The target is a FeoA domain-containing protein from Erysipelotrichaceae.

Target sequence: MNASEMREQQLCEVIRVHMEEADTKRLFYLGIYEGAIIRLIQKAPLQDPYLFYVQGTHLILRKQDAQRIEVKCL

Starting binder sequence: GDKEVLKEMLREALKEEEKATVKFVSKDFRFIIYAVRDENDPDLADYVAKAVKKGEKEEDPLADFVAYRVPISPEELADIFFSFVKKNQ

Structure prediction before any mutation:
Amino acid sequence: MNASEMREQQLCEVIRVHMEEADTKRLFYLGIYEGAIIRLIQKAPLQDPYLFYVQGTHLILRKQDAQRIEVKCL
Amino acid sequence: GDKEVLKEMLREALKEEEKATVKFVSKDFRFIIYAVRDENDPDLADYVAKAVKKGEKEEDPLADFVAYRVPISPEELADIFFSFVKKNQ
């Protein structure tokens, strides 16, 4: 399951980030890493981009990046 | 409406600039948005934004947002900002 498939208000754990090293490092600093708990707050009307809540931050990711975040929903 | 004004301000601010600040004011709130074009893809930008309720200080925002490498398309971003503020008033 990936983060773009989360339902609104669903709480999930990040399992793996399937991106290039530079993007993975940037997401790590933004709070997205293995074991992080994320919540989907809302999707834009065209389902891109996505608004997540992670570790006190409202983080907006494009669909392409949300699709590369593997999650396990709790 | 206000959302359409924000969309146009965002589009214009990043039309040819690498960095931009957009200050949008409406009846009930304001957005302070800092935007920076991606170094590698000119169609993408990072955003840092604050939503501030009328009468409150920028130090006490309703919410802080970070957008990572999202398209320079104001429609979807403005929709997220306004929808969030509406839900959290």

All structures and binding outcomes here are predictions from modeling, not measurements.

The first design changed the binder's Tyr68 to Arg and Ser83 to Gly. Predicted binding to the target was greatly reduced, and the start remained the running best. Tyr68, on the binder's fourth strand, had hydrogen-bonded to target Asp23, lain against Arg26, Leu27, Leu30 and Leu61, and paired its backbone with Ile60. Ser83, on the second helix, had only grazed target Gln42. The variant could not be placed reliably. Arginine probably suited the leucine-rich patch poorly, though glycine can also destabilize a helix.

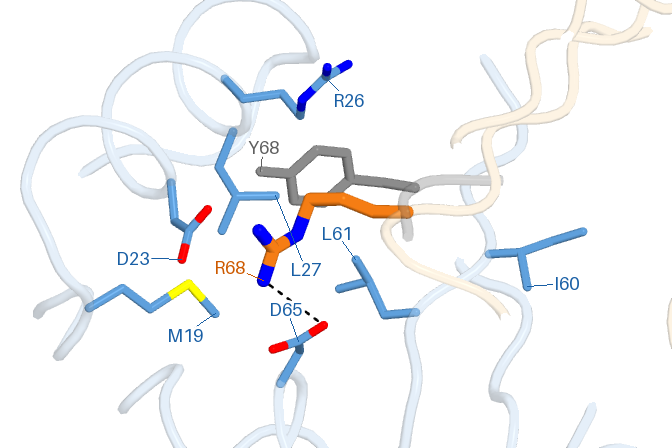
Tyr68 to Arg near target Asp23, Arg26, Leu27 and Leu61, with the old side chain gray, the new one orange and target residues blue. Throughout, dashed lines are the polar contacts of just the one model drawn; some don't hold up in repeat predictions, and the text doesn't count them.

Next came Tyr68 to Asp with Phe81 to Met. Computed against the running best, the pair was negative for binding and was dropped. The short aspartate only brushed target Arg26 and Leu30, giving up the ring's packing, and binder Asp46 lost its salt bridge to Arg26. Met81 made no lasting contact where phenylalanine had skimmed target Ile60. New contacts from binder Arg69, Pro71 and Ile72 apparently could not compensate.

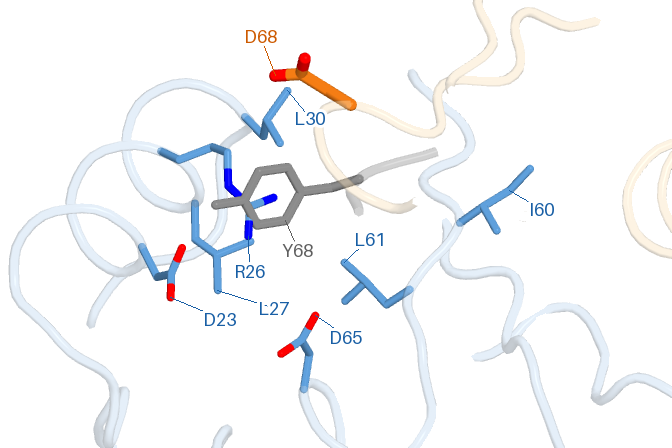
Tyr68 to Asp beside target Asp23, Arg26, Leu27 and Leu30.

The mutant carrying Leu44 to Lys and Ala67 to Asn was predicted to be strongly affinity-reducing and was discarded. No dependable complex emerged. Ala67 had rested on target Ile60, a greasy partner for a polar amide, while the loop residue Leu44 had lain near target Arg62, which could repel lysine. Either mutation might have been responsible.

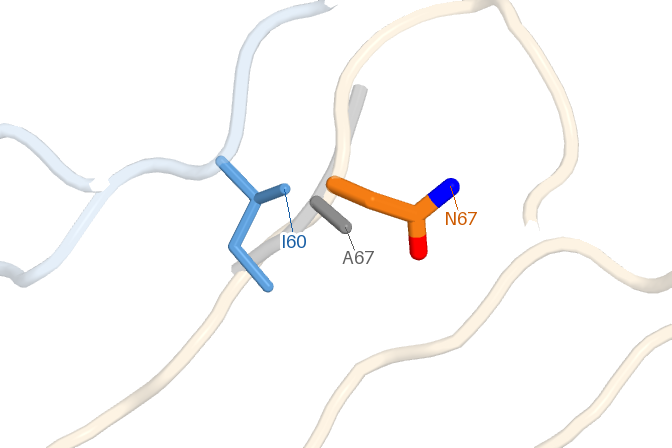
Ala67 to Asn beside target Ile60.

In the variant with Glu76 to Asn and Asp79 to Glu, the binder's predicted hold was stronger, making this the running best. Both positions lie on the second helix, facing a target loop. Glu76 had pressed against Ala44, Asp48 and Pro49. Asn76 kept Ala44 and hydrogen-bonded to the backbone of Asp48, so removing a negative charge beside that aspartate plausibly helped. Glu79 retained the contact with target Pro45 and may have contributed too, since glutamate favors helices more than aspartate does.

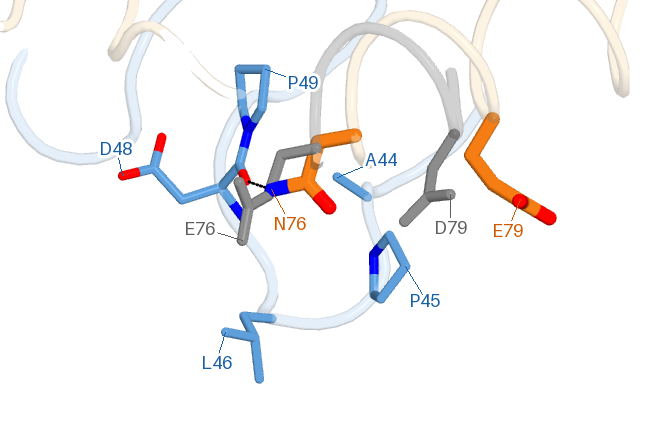
Glu76 to Asn and Asp79 to Glu beside target Ala44, Pro45, Asp48 and Pro49.

After Tyr68 to His and Ile80 to Leu, modeled binding fell sharply, and the running best stood. Histidine preserved the backbone pairing and much of the packing, but lost target Leu27 and the hydrogen bond to Asp23. On the helix, Leu80 traded target Leu51 for packing on Gln42 and Ala44. The smaller, more polar ring at 68 seemed the likelier cause.

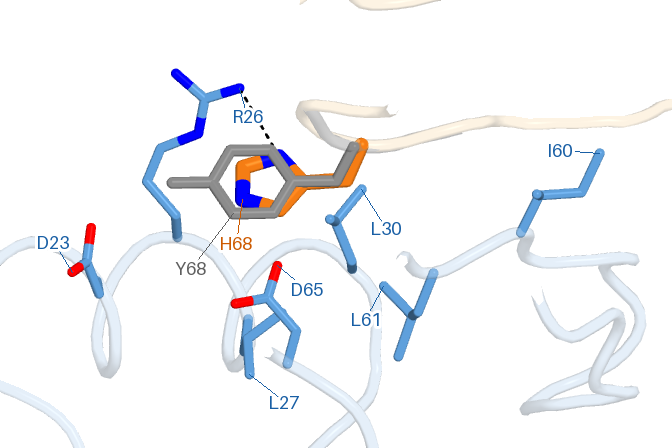
Tyr68 to His among target Asp23, Arg26, Leu27, Leu30 and Leu61.

Phe65 to Val with Tyr68 to Arg, computed against the running best, was heavily negative for binding and was rejected. Phe65 had reached from the fourth strand to target Leu51 and His58, a distance valine might not span. As in the earlier design with Arg68, the binding arrangement was uncertain, suggesting that losing tyrosine was the shared problem.

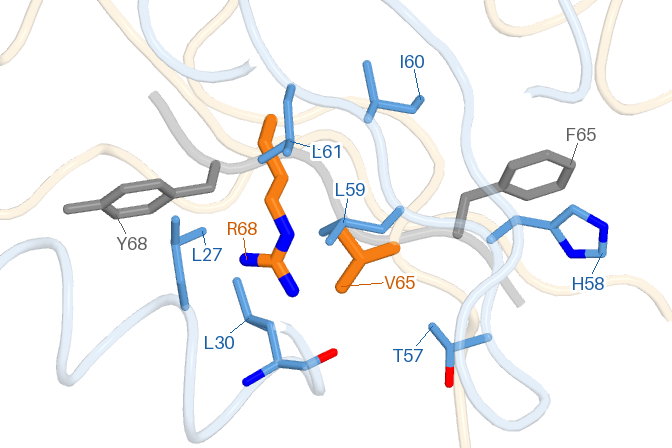
Tyr68 to Arg and Phe65 to Val, overlaid on the earlier design's pose, near target Leu27, Leu30, His58 and Ile60.

The Asp64 to Ile and Phe81 to Leu mutant was classed as affinity-enhancing by prediction and became the running best. The contacts did not explain this. Position 64 kept its backbone hydrogen bond to target His58, Leu81 had no persistent partner, and binder Asn76 and Ile80 actually lost contacts. Isoleucine's preference for strands might have steadied the binder's pairing edge.

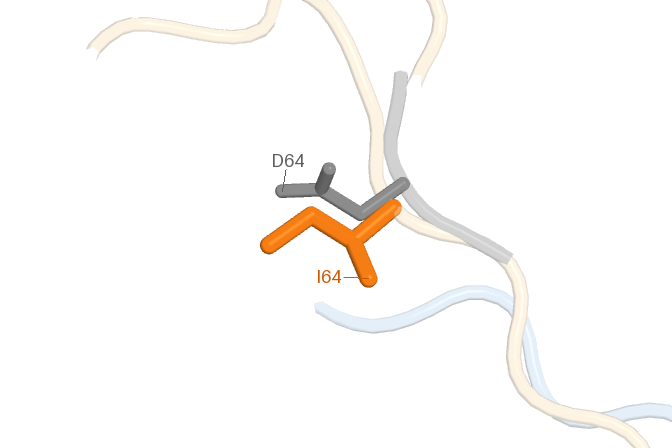
Asp64 to Ile, with no target residue close enough to be drawn.

With Arg69 to Lys and Phe84 to Leu, the expected hold on the target was much weaker, so neither was kept. Lys69, in the loop after the strand, gained a salt bridge to target Asp23 but, like arginine, sat near the positive Arg62. Leu84 kept phenylalanine's contact with target His58 and added Leu51. Meanwhile, binder Phe65 lost Leu51 and Ile60, so disturbed hydrophobic packing may have outweighed the new salt bridge.

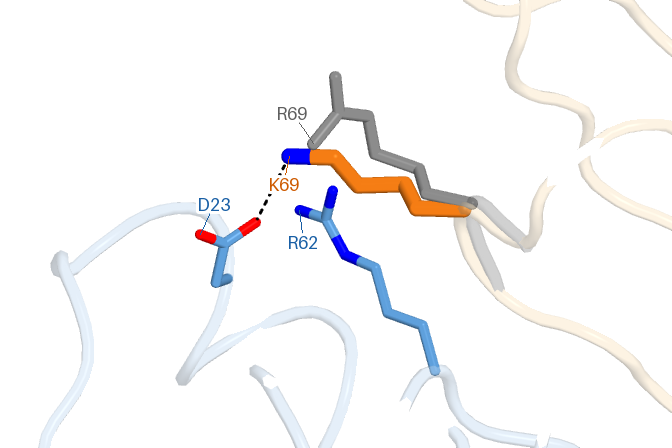
Arg69 to Lys with target Asp23 and Arg62.

Following Phe65 to Leu, Ile80 to Leu and Phe82 to Leu, predicted binding improved, and all three entered the running best. Leu65 preserved the packing on target Leu51, His58 and Ile60, while position 82 stayed out of contact. Ile80 had been packing only on Ile60 in the preceding best, whereas Leu80 also reached Gln42, Ala44, Pro49 and Leu51. Binder Arg69 formed a salt bridge with Asp23 as well. The fuller fit at 80 was a plausible contributor, and suggested that His68 had been the liability when Leu80 first appeared.

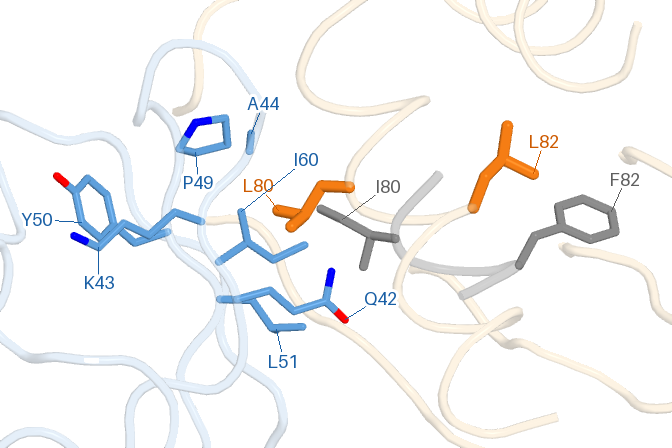
Ile80 to Leu and Phe82 to Leu, with target Gln42, Ala44, Pro49, Leu51 and Ile60.

The combination of Leu44 to Val, Leu65 to Lys and Leu81 to Ile was computed to be far worse for binding than the running best and was set aside. Positions 44 and 81 had little contact before or after. Lys65 still lay on target Leu51 and Ile60 but lost His58, and binder Phe84 lost Leu51 and a backbone hydrogen bond to Gln42. A charge in this hydrophobic cluster was probably costly.

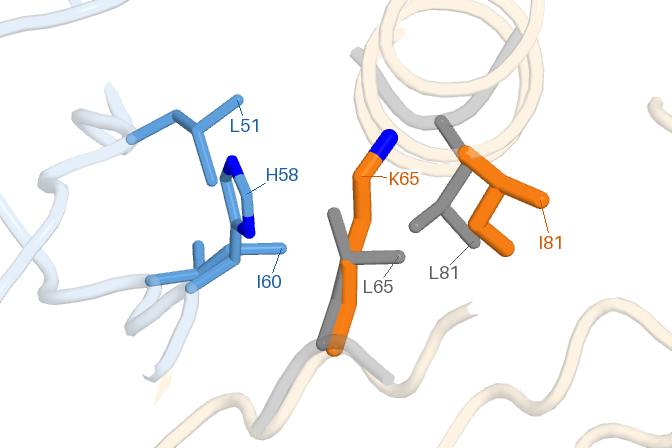
Leu65 to Lys and Leu81 to Ile, with target Leu51, His58 and Ile60.

The Ala63 to Arg and Glu79 to Phe mutant was modeled as markedly affinity-reducing and went no further. Arg63 lost alanine's faint contact with target His58. Phe79 added Gln42 and Ala44 to its contact with Pro45, but binder Leu80 lost Leu51, and Ser83 and Phe84 lost their hydrogen bonds to Gln42. The ring may have gained its contacts at the expense of the rest of the helix.

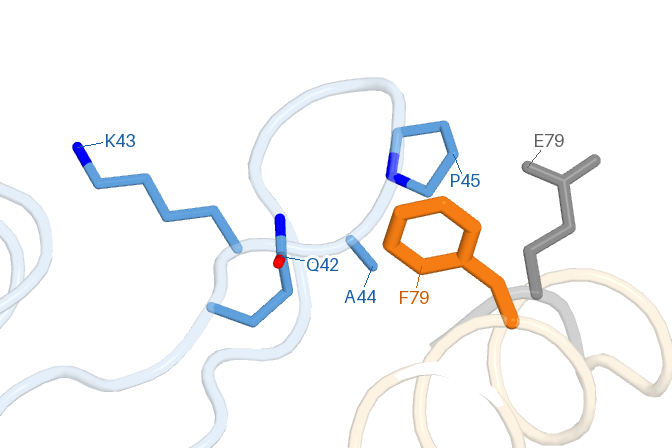
Glu79 to Phe beside target Gln42, Lys43, Ala44 and Pro45.

In the Leu81 to Ala and Lys87 to Gln variant, the computed hold was far weaker, leaving the running best in place. Both sites were peripheral: Ala81 lost a glancing contact with target Ile60, and Gln87 brushed Ile41 and His58 instead of Gln42. Yet binder Leu65 and Leu80 both came away from target Leu51, hinting that these mutations altered how the helix sat against the strand.

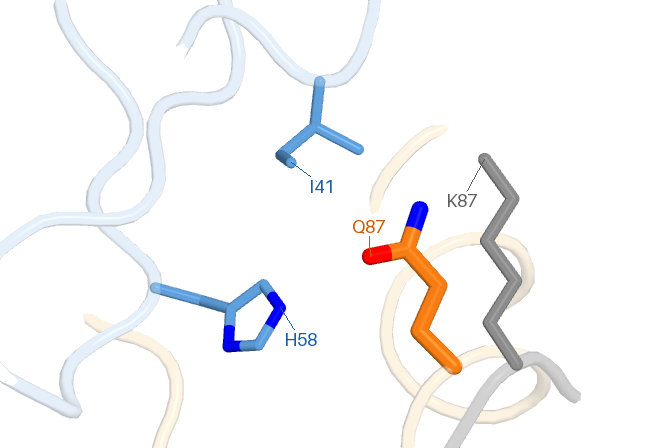
Lys87 to Gln near target Ile41 and His58, with the old binder overlaid on the new pose.

After Tyr68 to Gly and Leu77 to Met, binding was predicted to drop steeply, and the design was abandoned. It had no well-defined placement on the target. Methionine was a conservative substitute for the helix leucine resting on target Ile60. Glycine, the likelier cause, removed the whole side chain that had covered the target's leucines and bonded to Asp23.

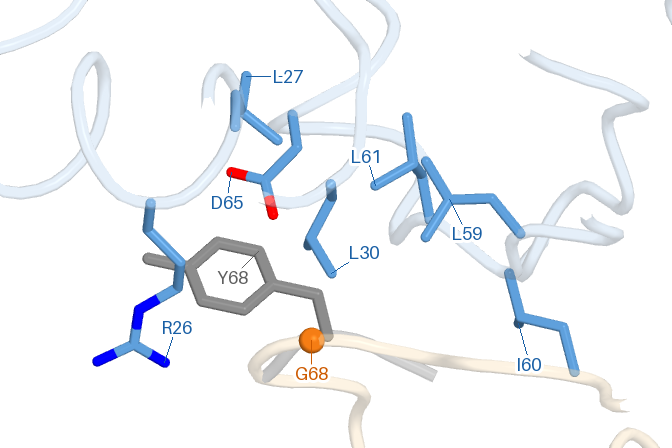
Tyr68 to Gly near target Arg26, Leu27, Leu30 and Leu61.

Leu65 to Met, Ala67 to Val and Leu81 to Trp, computed against the running best, were together strongly negative for binding and were not retained. The model could not settle on a complex. All three original residues had touched target Ile60, Leu81 only lightly, so the bulkier valine and tryptophan may have crowded that area despite being hydrophobic.

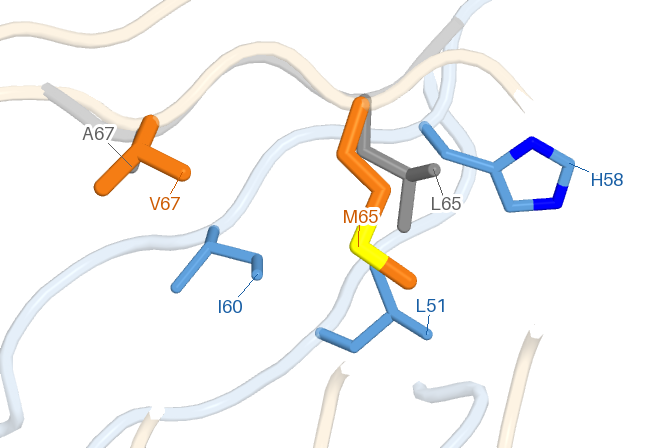
Leu65 to Met and Ala67 to Val beside target Leu51, His58 and Ile60.

The mutant with Ala63 to Leu and Leu80 to Tyr was predicted to lower affinity greatly and was passed over. Position 63 still just skimmed target His58. Tyr80 retained only Ile60 from leucine's broad footprint, while binder Leu65, Glu79 and Ser83 also lost contacts. The ring appeared too large for the space.

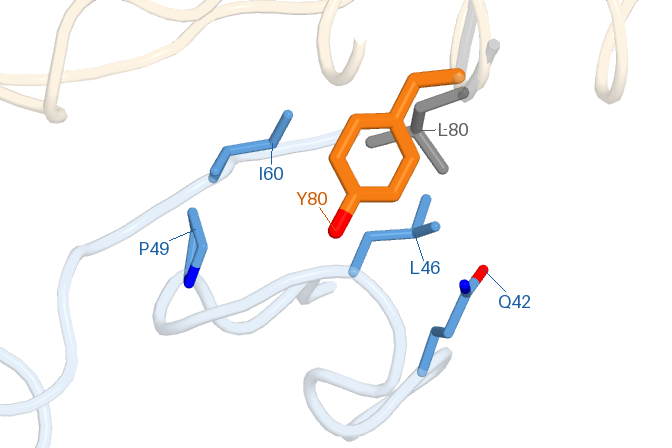
Leu80 to Tyr near target Gln42, Pro49 and Ile60, with the old binder overlaid on the new pose.

With Ile64 to Leu and Leu80 to His, the modeled hold was much weaker, and the running best was kept. Leu64 restored a backbone hydrogen bond to target His58. His80 hydrogen-bonded to the backbone of Pro49 and kept Ala44 and Ile60, but lost Gln42 and Leu51. Binder Ser83 and Phe84 also lost their bonds to Gln42. Like tyrosine, this polar ring seemed a poorer fit than leucine.

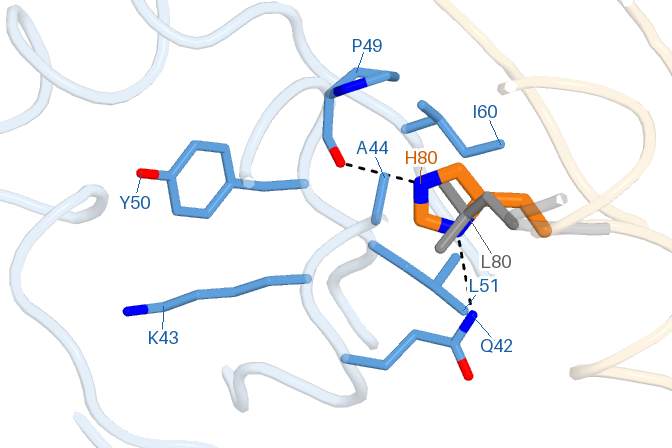
Leu80 to His among target Gln42, Ala44, Pro49, Leu51 and Ile60.

After Tyr68 to Gly and Pro71 to Arg, predicted binding was severely reduced, and the pair was rejected. Pro71, in a loop, had made no regular target contact. Once again a Gly68 design yielded no trustworthy complex, pointing to the missing tyrosine.

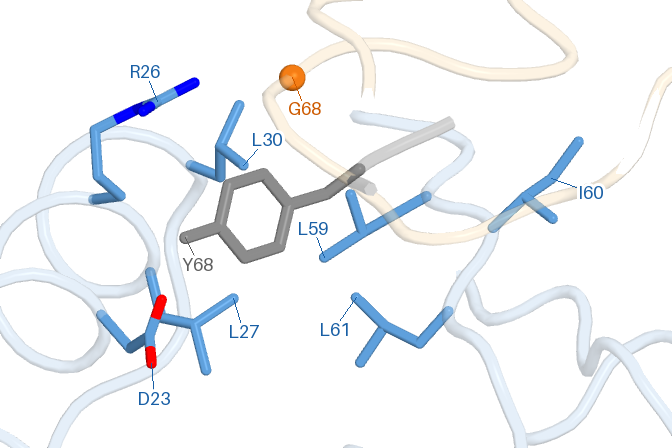
Tyr68 to Gly, overlaid on the earlier design's pose, near target Asp23, Arg26, Leu27 and Leu30.

The best design overall combined Asp64 to Ile, Phe65 to Leu, Glu76 to Asn, Asp79 to Glu, Ile80 to Leu, Phe81 to Leu and Phe82 to Leu. It was predicted to bind far better than the start, with a confidently modeled interface.

Final sequence: GDKEVLKEMLREALKEEEKATVKFVSKDFRFIIYAVRDENDPDLADYVAKAVKKGEKEEDPLAILVAYRVPISPENLAELLLSFVKKNQ

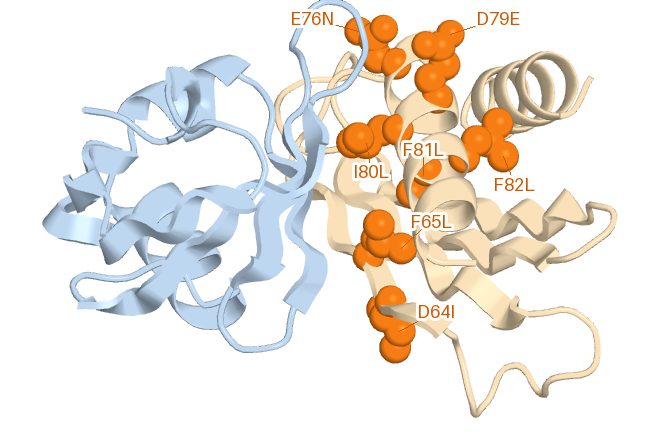
The final complex, with the target pale blue, the binder pale orange and side chains differing from the start as orange spheres.

For this target, the predictions favor a strand that pairs with the target's His58 and Ile60 through binder Val66 and Tyr68, with a helix packed alongside. Tyrosine at 68 covers the target's leucine patch while bonding to Asp23, and every design replacing it fared worse, though each carried another mutation. Binder Asp46 and Arg69 add salt bridges to target Arg26 and Asp23.

Around target Leu51, His58 and Ile60, the models favor a snug hydrophobic cluster: leucine at binder positions 65, 77 and 80, a small alanine at 67 and phenylalanine at 84. At the rim, they favor neutral Asn76 beside target Asp48, Glu79 against Pro45 and Ser83 bonded to Gln42. They argue against charge at 65, rings at 79 or 80, larger side chains at 67, and new contacts gained at the cost of packing on Leu51.